The target was Phage-related protein.

Target sequence: MAIQIKDTVIQTTAIDSIRDNLLNAKSATGGAISVGRNIHKGDYIEETFFDDFGNIVRRDPTVDTAVTPERLSTSKDVAVKLYFRGDLFVTNTELERYGTTVKNMNSKIGNKIGEKISRWTIEKGLIALVAALTSRAELVAGDGTTAADVKTLADAVFKLGDMNEDVKVFVTPSMVAYQLLQNALNSTADQISYGAVYGAQIGTLGRKLWMVDNAALQWSEDLNGDGVNENGYYTLGLTPGAITIDESEVVKILSDLDITQENAGYRFKTEGAYTIKVKGFSYNKSQGINPSDSVLGSTASWTLVGDIKAAAGVVAKTA

Starting binder sequence: SIEKFKKEFEKVKKKGDANLLFKLAKKFIKELKKMGEDDPDYEELRKLVKKALKAFKELIKKNQ

Predicted starting complex, target first:
Amino acid sequence: MAIQIKDTVIQTTAIDSIRDNLLNAKSATGGAISVGRNIHKGDYIEETFFDDFGNIVRRDPTVDTAVTPERLSTSKDVAVKLYFRGDLFVTNTELERYGTTVKNMNSKIGNKIGEKISRWTIEKGLIALVAALTSRAELVAGDGTTAADVKTLADAVFKLGDMNEDVKVFVTPSMVAYQLLQNALNSTADQISYGAVYGAQIGTLGRKLWMVDNAALQWSEDLNGDGVNENGYYTLGLTPGAITIDESEVVKILSDLDITQENAGYRFKTEGAYTIKVKGFSYNKSQGINPSDSVLGSTASWTLVGDIKAAAGVVAKTA
Amino acid sequence: SIEKFKKEFEKVKKKGDANLLFKLAKKFIKELKKMGEDDPDYEELRKLVKKALKAFKELIKKNQ
Repeated sequence: MAIQIKDTVIQTTAIDSIRDNLLNAKSATGGAISVGRNIHKGDYIEETFFDDFGNIVRRDPTVDTAVTPERLSTSKDVAVKLYFRGDLFVTNTELERYGTTVKNMNSKIGNKIGEKISRWTIEKGLIALVAALTSRAELVAGDGTTAADVKTLADAVFKLGDMNEDVKVFVTPSMVAYQLLQNALNSTADQISYGAVYGAQIGTLGRKLWMVDNAALQWSEDLNGDGVNENGYYTLGLTPGAITIDESEVVKILSDLDITQENAGYRFKTEGAYTIKVKGFSYNKSQGINPSDSVLGSTASWTLVGDIKAAAGVVAKTA
Repeated sequence: SIEKFKKEFEKVKKKGDANLLFKLAKKFIKELKKMGEDDPDYEELRKLVKKALKAFKELIKKNQ
């Protein structure tokens, strides 16, 4: 073999690729996806915060009446750690062929592993966001029976009422993005009214659009009780810091010679963990540690903490 | 400038990037709504928008 496996290059490149991909997602969402590092050995991170306080009342300066002061209280916000692994095997024959024909093979292996980990991490974030936001009907617009339209997005963002401007991005399946354009083309609305609204307010309501095709943004359920599932999409309207994705165990790439297969080669193993925090929602510890996609994606796993208008965002449920 | 839009469409279609094609289709729809039905290029641009949307739909289905 002309080129050897360089574990340090693979690991460094994978870590850089993960961070670059997550930072690209942060930029594309206008800061709705927050990324960081918070190494810890527990299965959760808990933050304590004060419950709402500080009521201001009118006073009468002409009296000395005793008053009962407001008392401080606290609640906990729980972020959950998700553990991951990846396994790859490459034969010695393949390494010899790739090492002489693929420029920068070690870096390309690292980049591919990093891409897979970052996509996995974003998917888990989307699963958590959908579960948390759909646990509250007050944050959901639409019932899944109608195709996406600009009105559907408007109905969603106005679930936050006067805080609707906090929604900075729509995370949108590509088919929903297609439906939005198709409906815009076929609109019979006044050209002057449509041009002003479409350019400034009505297309994406002045917000960024990030097209993401992921199973987490799809639903399948029996809407009418006939035993046949309908299918559709979620579009998420997210506020800044809607989800935080923190590396919580160092991403490791391990390799070793494996002679137990028909063709001898190298086995690669990647391991790590990310902690997922949804703004305004606490993970229910009763659901257990390291939740499966089914548990992570259950509305039962997430409890609103604090003001619903300060939550991570809103959901448009469409056909 | 309809010929400019046609050239831009063919260039973007060759790249095979769904995000670029979405942005192009959105741009063309904005221009179509701005020019109005009175413009002699309206119907030709409308056909180009339909081609762009069809290409976009085909591309996103291929990527699934």

Every structure and every effect on binding described here was predicted by computer, not measured.

## Mutant 1

We began with L53→Q + F56→Y, both in the binder's third helix. L53 lay against the target's L181, Q182 and L185, and F56 against its Y178 and M211. The pair ranked far worse than the starting design, which remained the parent. The mutant could not be placed reliably on the target. Adding polar groups to a greasy contact was a plausible cause, though neither swap could be blamed alone.

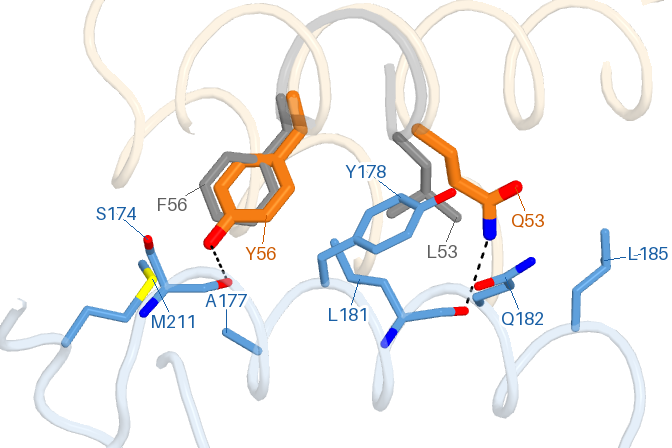
L53→Q + F56→Y near the target's Y178, L181, L185 and M211, with old side chains gray, new ones orange and target residues blue. The close-ups each come from a single predicted structure, whose polar contacts are dashed; only those that persist from model to model count as bonds in the text.

## Mutant 2

Next came F22→Y + K30→I, in the second helix. F22 sat among the target's A177, L181, L209 and M211, while K30 only grazed its G199. Predicted affinity was higher, and this became the parent. Y22 kept the same neighbours, and I30 reached the target's I202. That added hydrophobic contact may have helped, but the tyrosine could also have contributed.

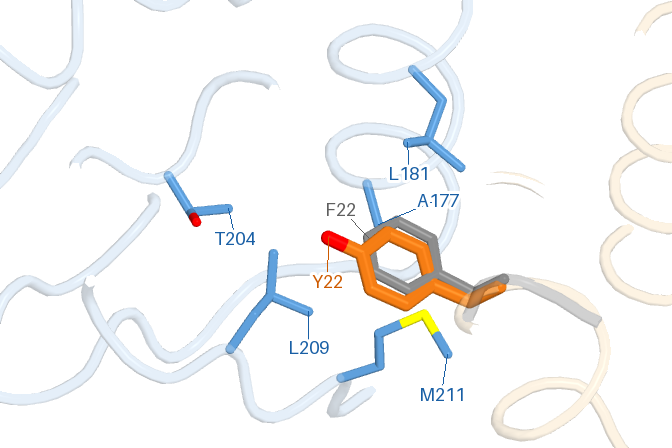
F22→Y among the target's A177, L181, L209 and M211.

## Mutant 3

Y22→M + L53→M replaced that new ring, along with the leucine lying against the target's Y178, L181 and Q182. These swaps were predicted to impair binding severely. M53 kept its neighbours and added the target's L185, but M22 lost the target's A177 and L181. Flexible methionines perhaps fitted these sites less snugly than the ring and the branched leucine.

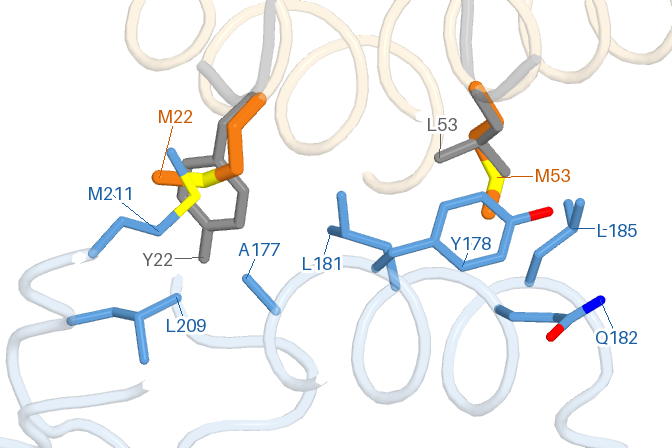
Y22→M + L53→M beside the target's A177, Y178, L181 and M211.

## Mutant 4

In A18→Y + V49→I, the old alanine just brushed the target's M211, and the valine rested on its L185. The ranking hardly moved, so the parent stayed. Y18 lay against the target's S174 and M211 and hydrogen-bonded to its D213, while I49 kept the valine's contact. Notice that extra contacts did not guarantee a predicted gain.

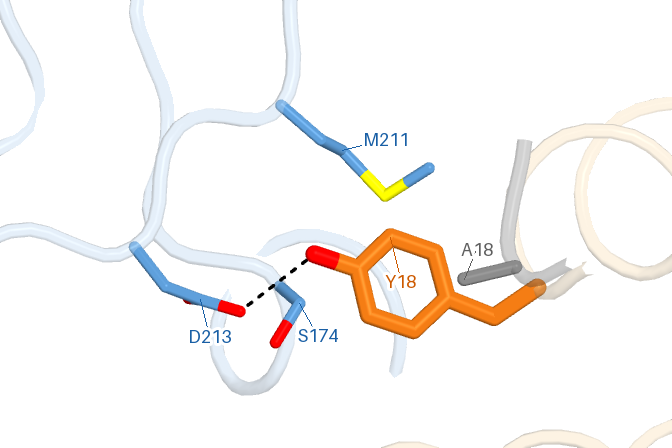
A18→Y with the target's S174, M211 and D213.

## Mutant 5

N19→Q + L53→Y lengthened a side chain touching the target's M211 and enlarged the one facing its Y178, L181 and Q182. The combination was predicted to be highly damaging, and no trustworthy bound arrangement emerged. Tyrosine may have been too bulky here. Glutamine, methionine and tyrosine at binder position 53 had each accompanied a large drop, although always with a second swap.

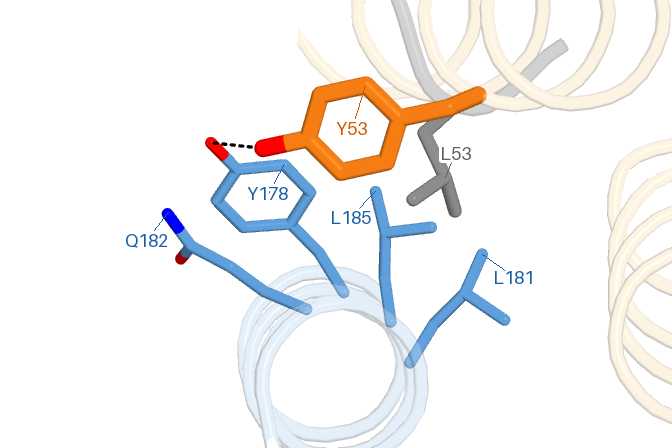
L53→Y facing the target's Y178, L181, Q182 and L185.

## Mutant 6

What about I29→M + F56→E? I29 leaned on the target's L181, and F56 on its Y178 and M211. This mutant ranked far below the parent. Its position on the target was too uncertain to read contacts from. The likelier culprit was glutamate, which traded an aromatic surface for a charge that is costly to bury.

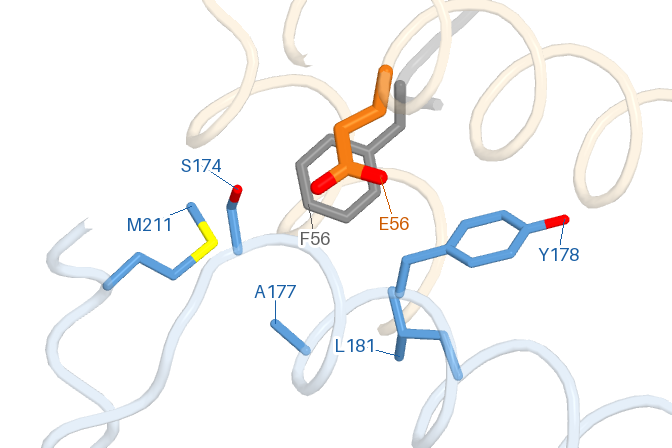
F56→E, overlaid on the parent's pose, near the target's Y178, L181 and M211.

## Mutant 7

K26→H + K61→E removed two binder lysines. K26 lay along the target's L181 and I202, whereas K61 had no consistent partner. The swaps were predicted to be tolerated, without advantage, and were not kept. H26 touched the target's L181 and Y198 and hydrogen-bonded to the backbone of its G199 and Q201. Meanwhile the target's I202 lost the binder's I30 and gained its Y22, so gains and losses may have cancelled.

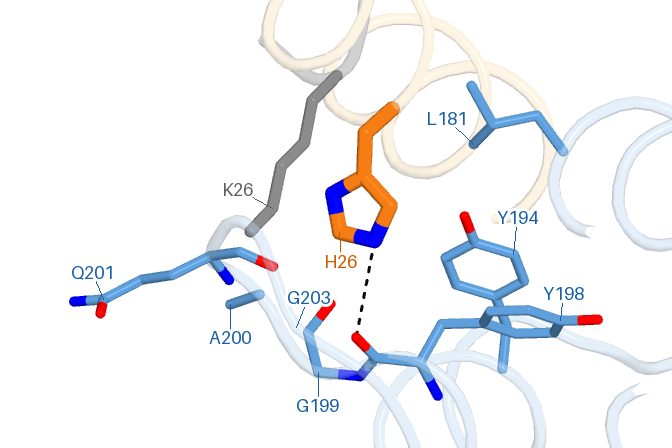
K26→H beside the target's L181, Y198, G199 and Q201.

## Mutant 8

With N19→L + F56→Y, both old residues touched the target's M211, and F56 also met its Y178. Predicted affinity was lower. Y56 stayed against that tyrosine and hydrogen-bonded to the target's S174 backbone, but left M211, which L19 now scarcely reached. The binder's Y22 also lost the target's L209. New hydrogen bonds apparently did not repay the loosened hydrophobic packing.

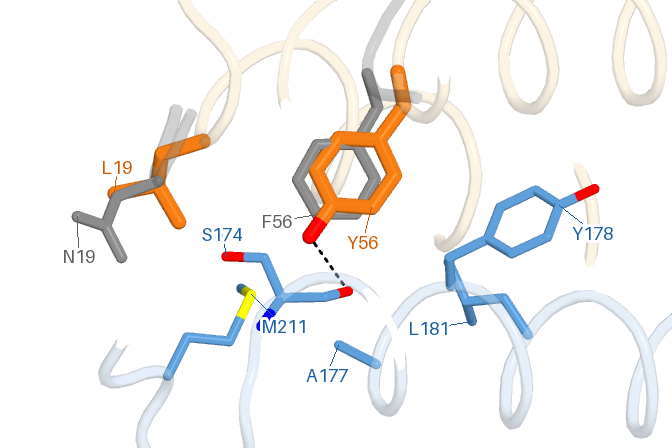
N19→L + F56→Y around the target's S174, Y178 and M211.

## Mutant 9

N19→R + I29→E changed the binder residues resting on the target's M211 and L181, respectively. The result ranked much worse. The binder was modelled in a different pose, with R19 hydrogen-bonded to the target's N186, and E29 touching its T146 and bonding to its A147 backbone. Presumably the original hydrophobic site accommodated one or both charges poorly.

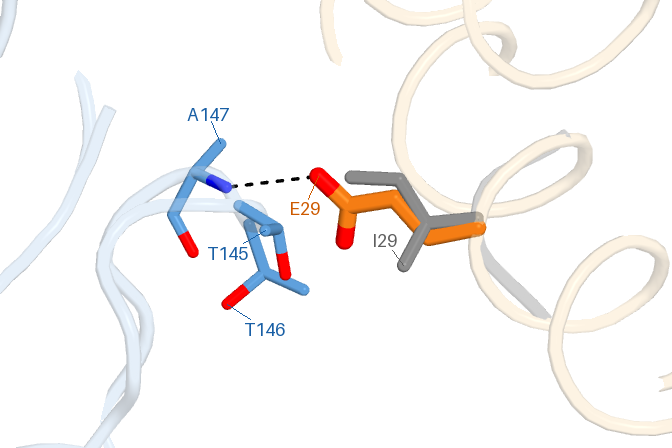
I29→E near the target's T145, T146 and A147, with the parent overlaid on the mutant's pose.

## Mutant 10

Then came K26→D + K57→Y. K26 contacted the target's L181 and I202, and K57 its Y178. Predicted binding was essentially unchanged, and the parent stood. D26 kept both contacts and hydrogen-bonded to the target's I202 backbone, while Y57 added the target's M175. Neither positive charge seemed essential.

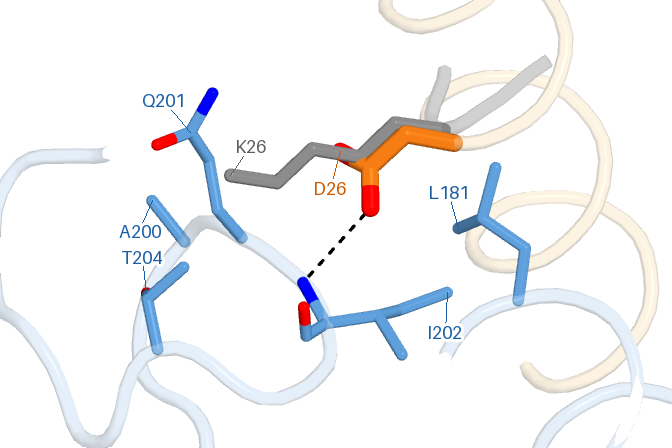
K26→D next to the target's L181 and I202.

## Mutant 11

A18→Y + K26→N revisited the alanine at the fringe of the target's M211 and the lysine on its L181 and I202. Together they were predicted to improve binding, giving us a new parent. Y18 again met the target's S174, M211 and D213. N26 kept the lysine's neighbours and hydrogen-bonded to the target backbone at A200 and I202.

An amide can both donate and accept hydrogen bonds, which probably suited this loop. Since Y18 had brought no gain alongside V49→I, asparagine looked important, but neither swap was tested alone.

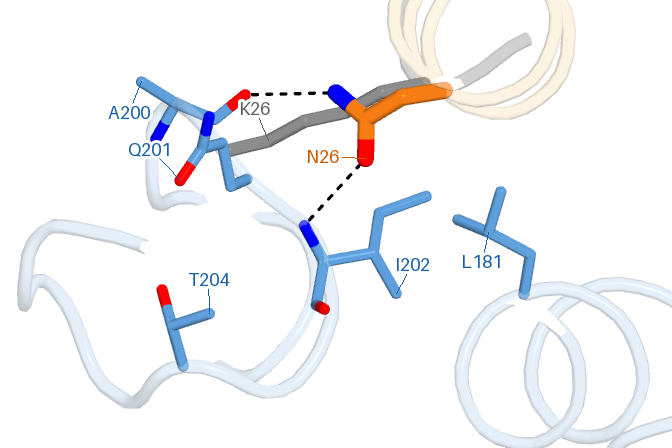
K26→N with the target's L181, A200 and I202.

## Mutant 12

A25→I + K50→Q altered two marginal contacts, A25 with the target's L181 and K50 with its L185. The mutant ranked level with the parent and was set aside. I25 now pressed against the target's L181, but the binder's N26 lost that contact, and Q50 stayed peripheral. Packing seemed to have been largely redistributed.

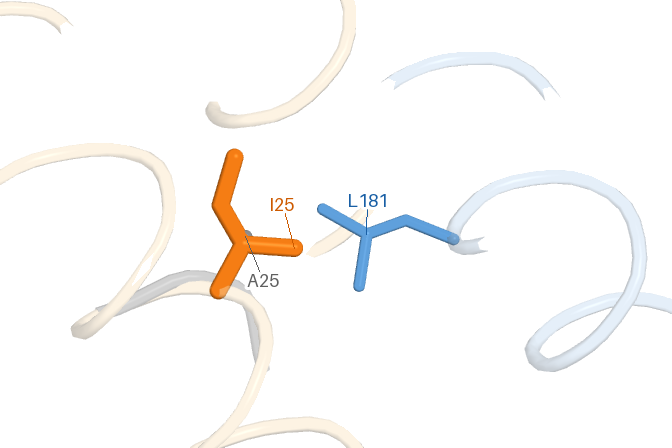
A25→I beside the target's L181.

## Mutant 13

In I29→L + K50→M, the isoleucine had touched the target's L181 and I202, while the lysine skimmed its L185. Predicted affinity stayed about the same, and so the parent was retained. L29 held both contacts and added the target's L185, M50 remained at the edge, and the binder's N26 lost its packing against the target's I202. Position 29 appeared to accept another aliphatic residue of equal size.

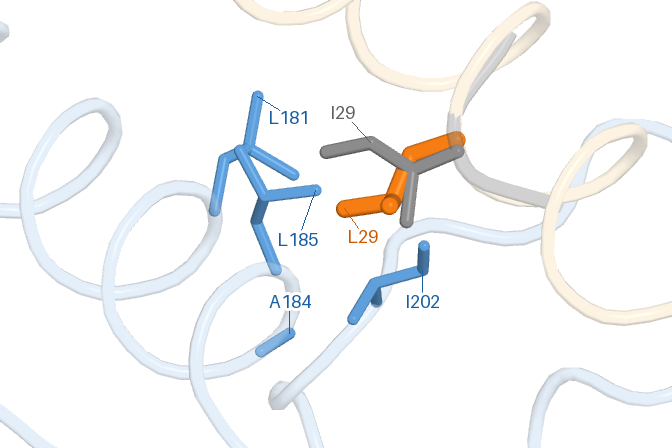
I29→L among the target's L181, L185 and I202.

## Mutant 14

Y18→W + I29→Y enlarged two side chains. Y18 had touched the target's S174 and M211 and bonded to its D213, and I29 had met its L181 and I202. The predicted damage was large. W18 retained only the methionine contact. Y29 added the target's A184 and L185 and bonded to the A184 backbone, but the binder's K33 lost its own bond there, and N19 and N26 lost packing. The extra bulk may have pushed neighbouring side chains out of place.

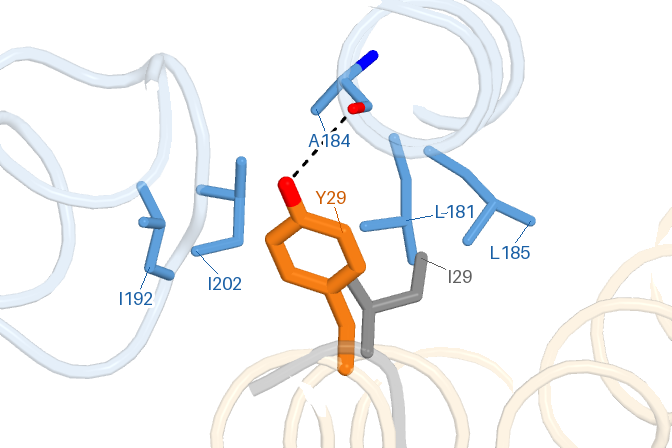
I29→Y with the target's L181, A184, L185 and I202.

## Mutant 15

N26→E + L32→N replaced the asparagine bonded to the target's A200 and I202 backbone, and a leucine just within reach of its L185. This pair ranked worse than the parent. E26 kept the bond to I202 but not the one to A200, possibly because a carboxylate cannot donate a hydrogen bond. The binder's Y18 and Y22 also lost contacts, and asparagine at position 32 might have unsettled the helix.

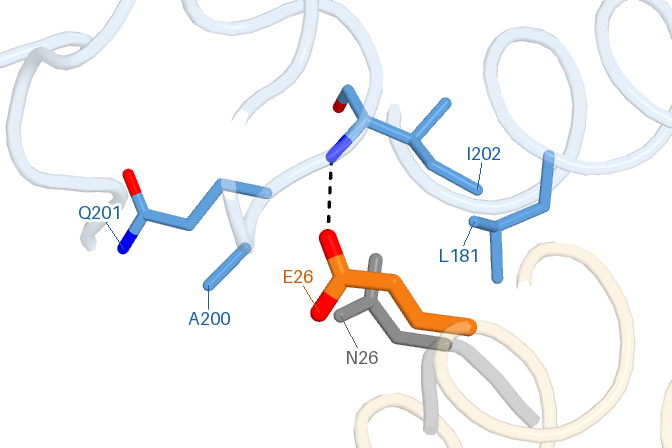
N26→E beside the target's A200, Q201 and I202.

## What the predictions favored

The best design was mutant 11, carrying A18→Y + F22→Y + K26→N + K30→I. It ranked far better than the start, with a confidently predicted interface.

Its sequence: SIEKFKKEFEKVKKKGDYNLLYKLANKFIIELKKMGEDDPDYEELRKLVKKALKAFKELIKKNQ

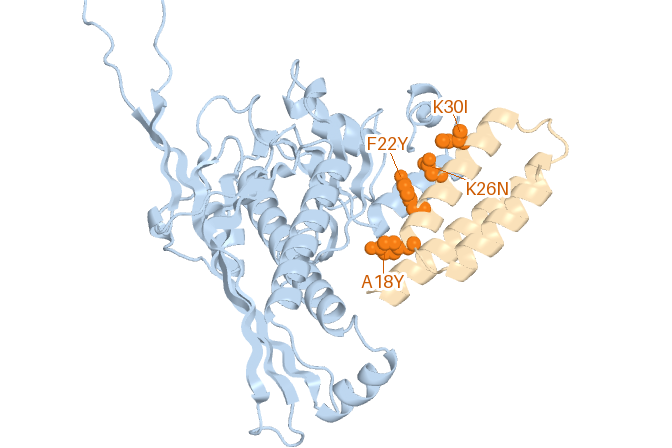
The whole final complex, with the target pale blue, the binder pale orange and A18→Y + F22→Y + K26→N + K30→I as orange spheres.

So what did this target want? The predictions favored a hydrophobic face, built from the binder's second and third helices, over the target's Y178, L181, L185, L209 and M211. On the binder, that meant an aromatic ring at 22, leucine at 53, phenylalanine at 56, and isoleucine or leucine at 29.

Around that core, they favored asparagine at 26 to hydrogen-bond with the target's loop backbone, isoleucine at 30 against the target's I202, and tyrosine at 18 reaching its D213. Binder positions 25, 49, 50, 57 and 61 tolerated the swaps tried.

The things to avoid appeared to be polar or charged groups in the core, methionine in place of Y22, and oversized residues at 18, 29 or 53. Because the swaps always came in pairs, each of these preferences remained an inference.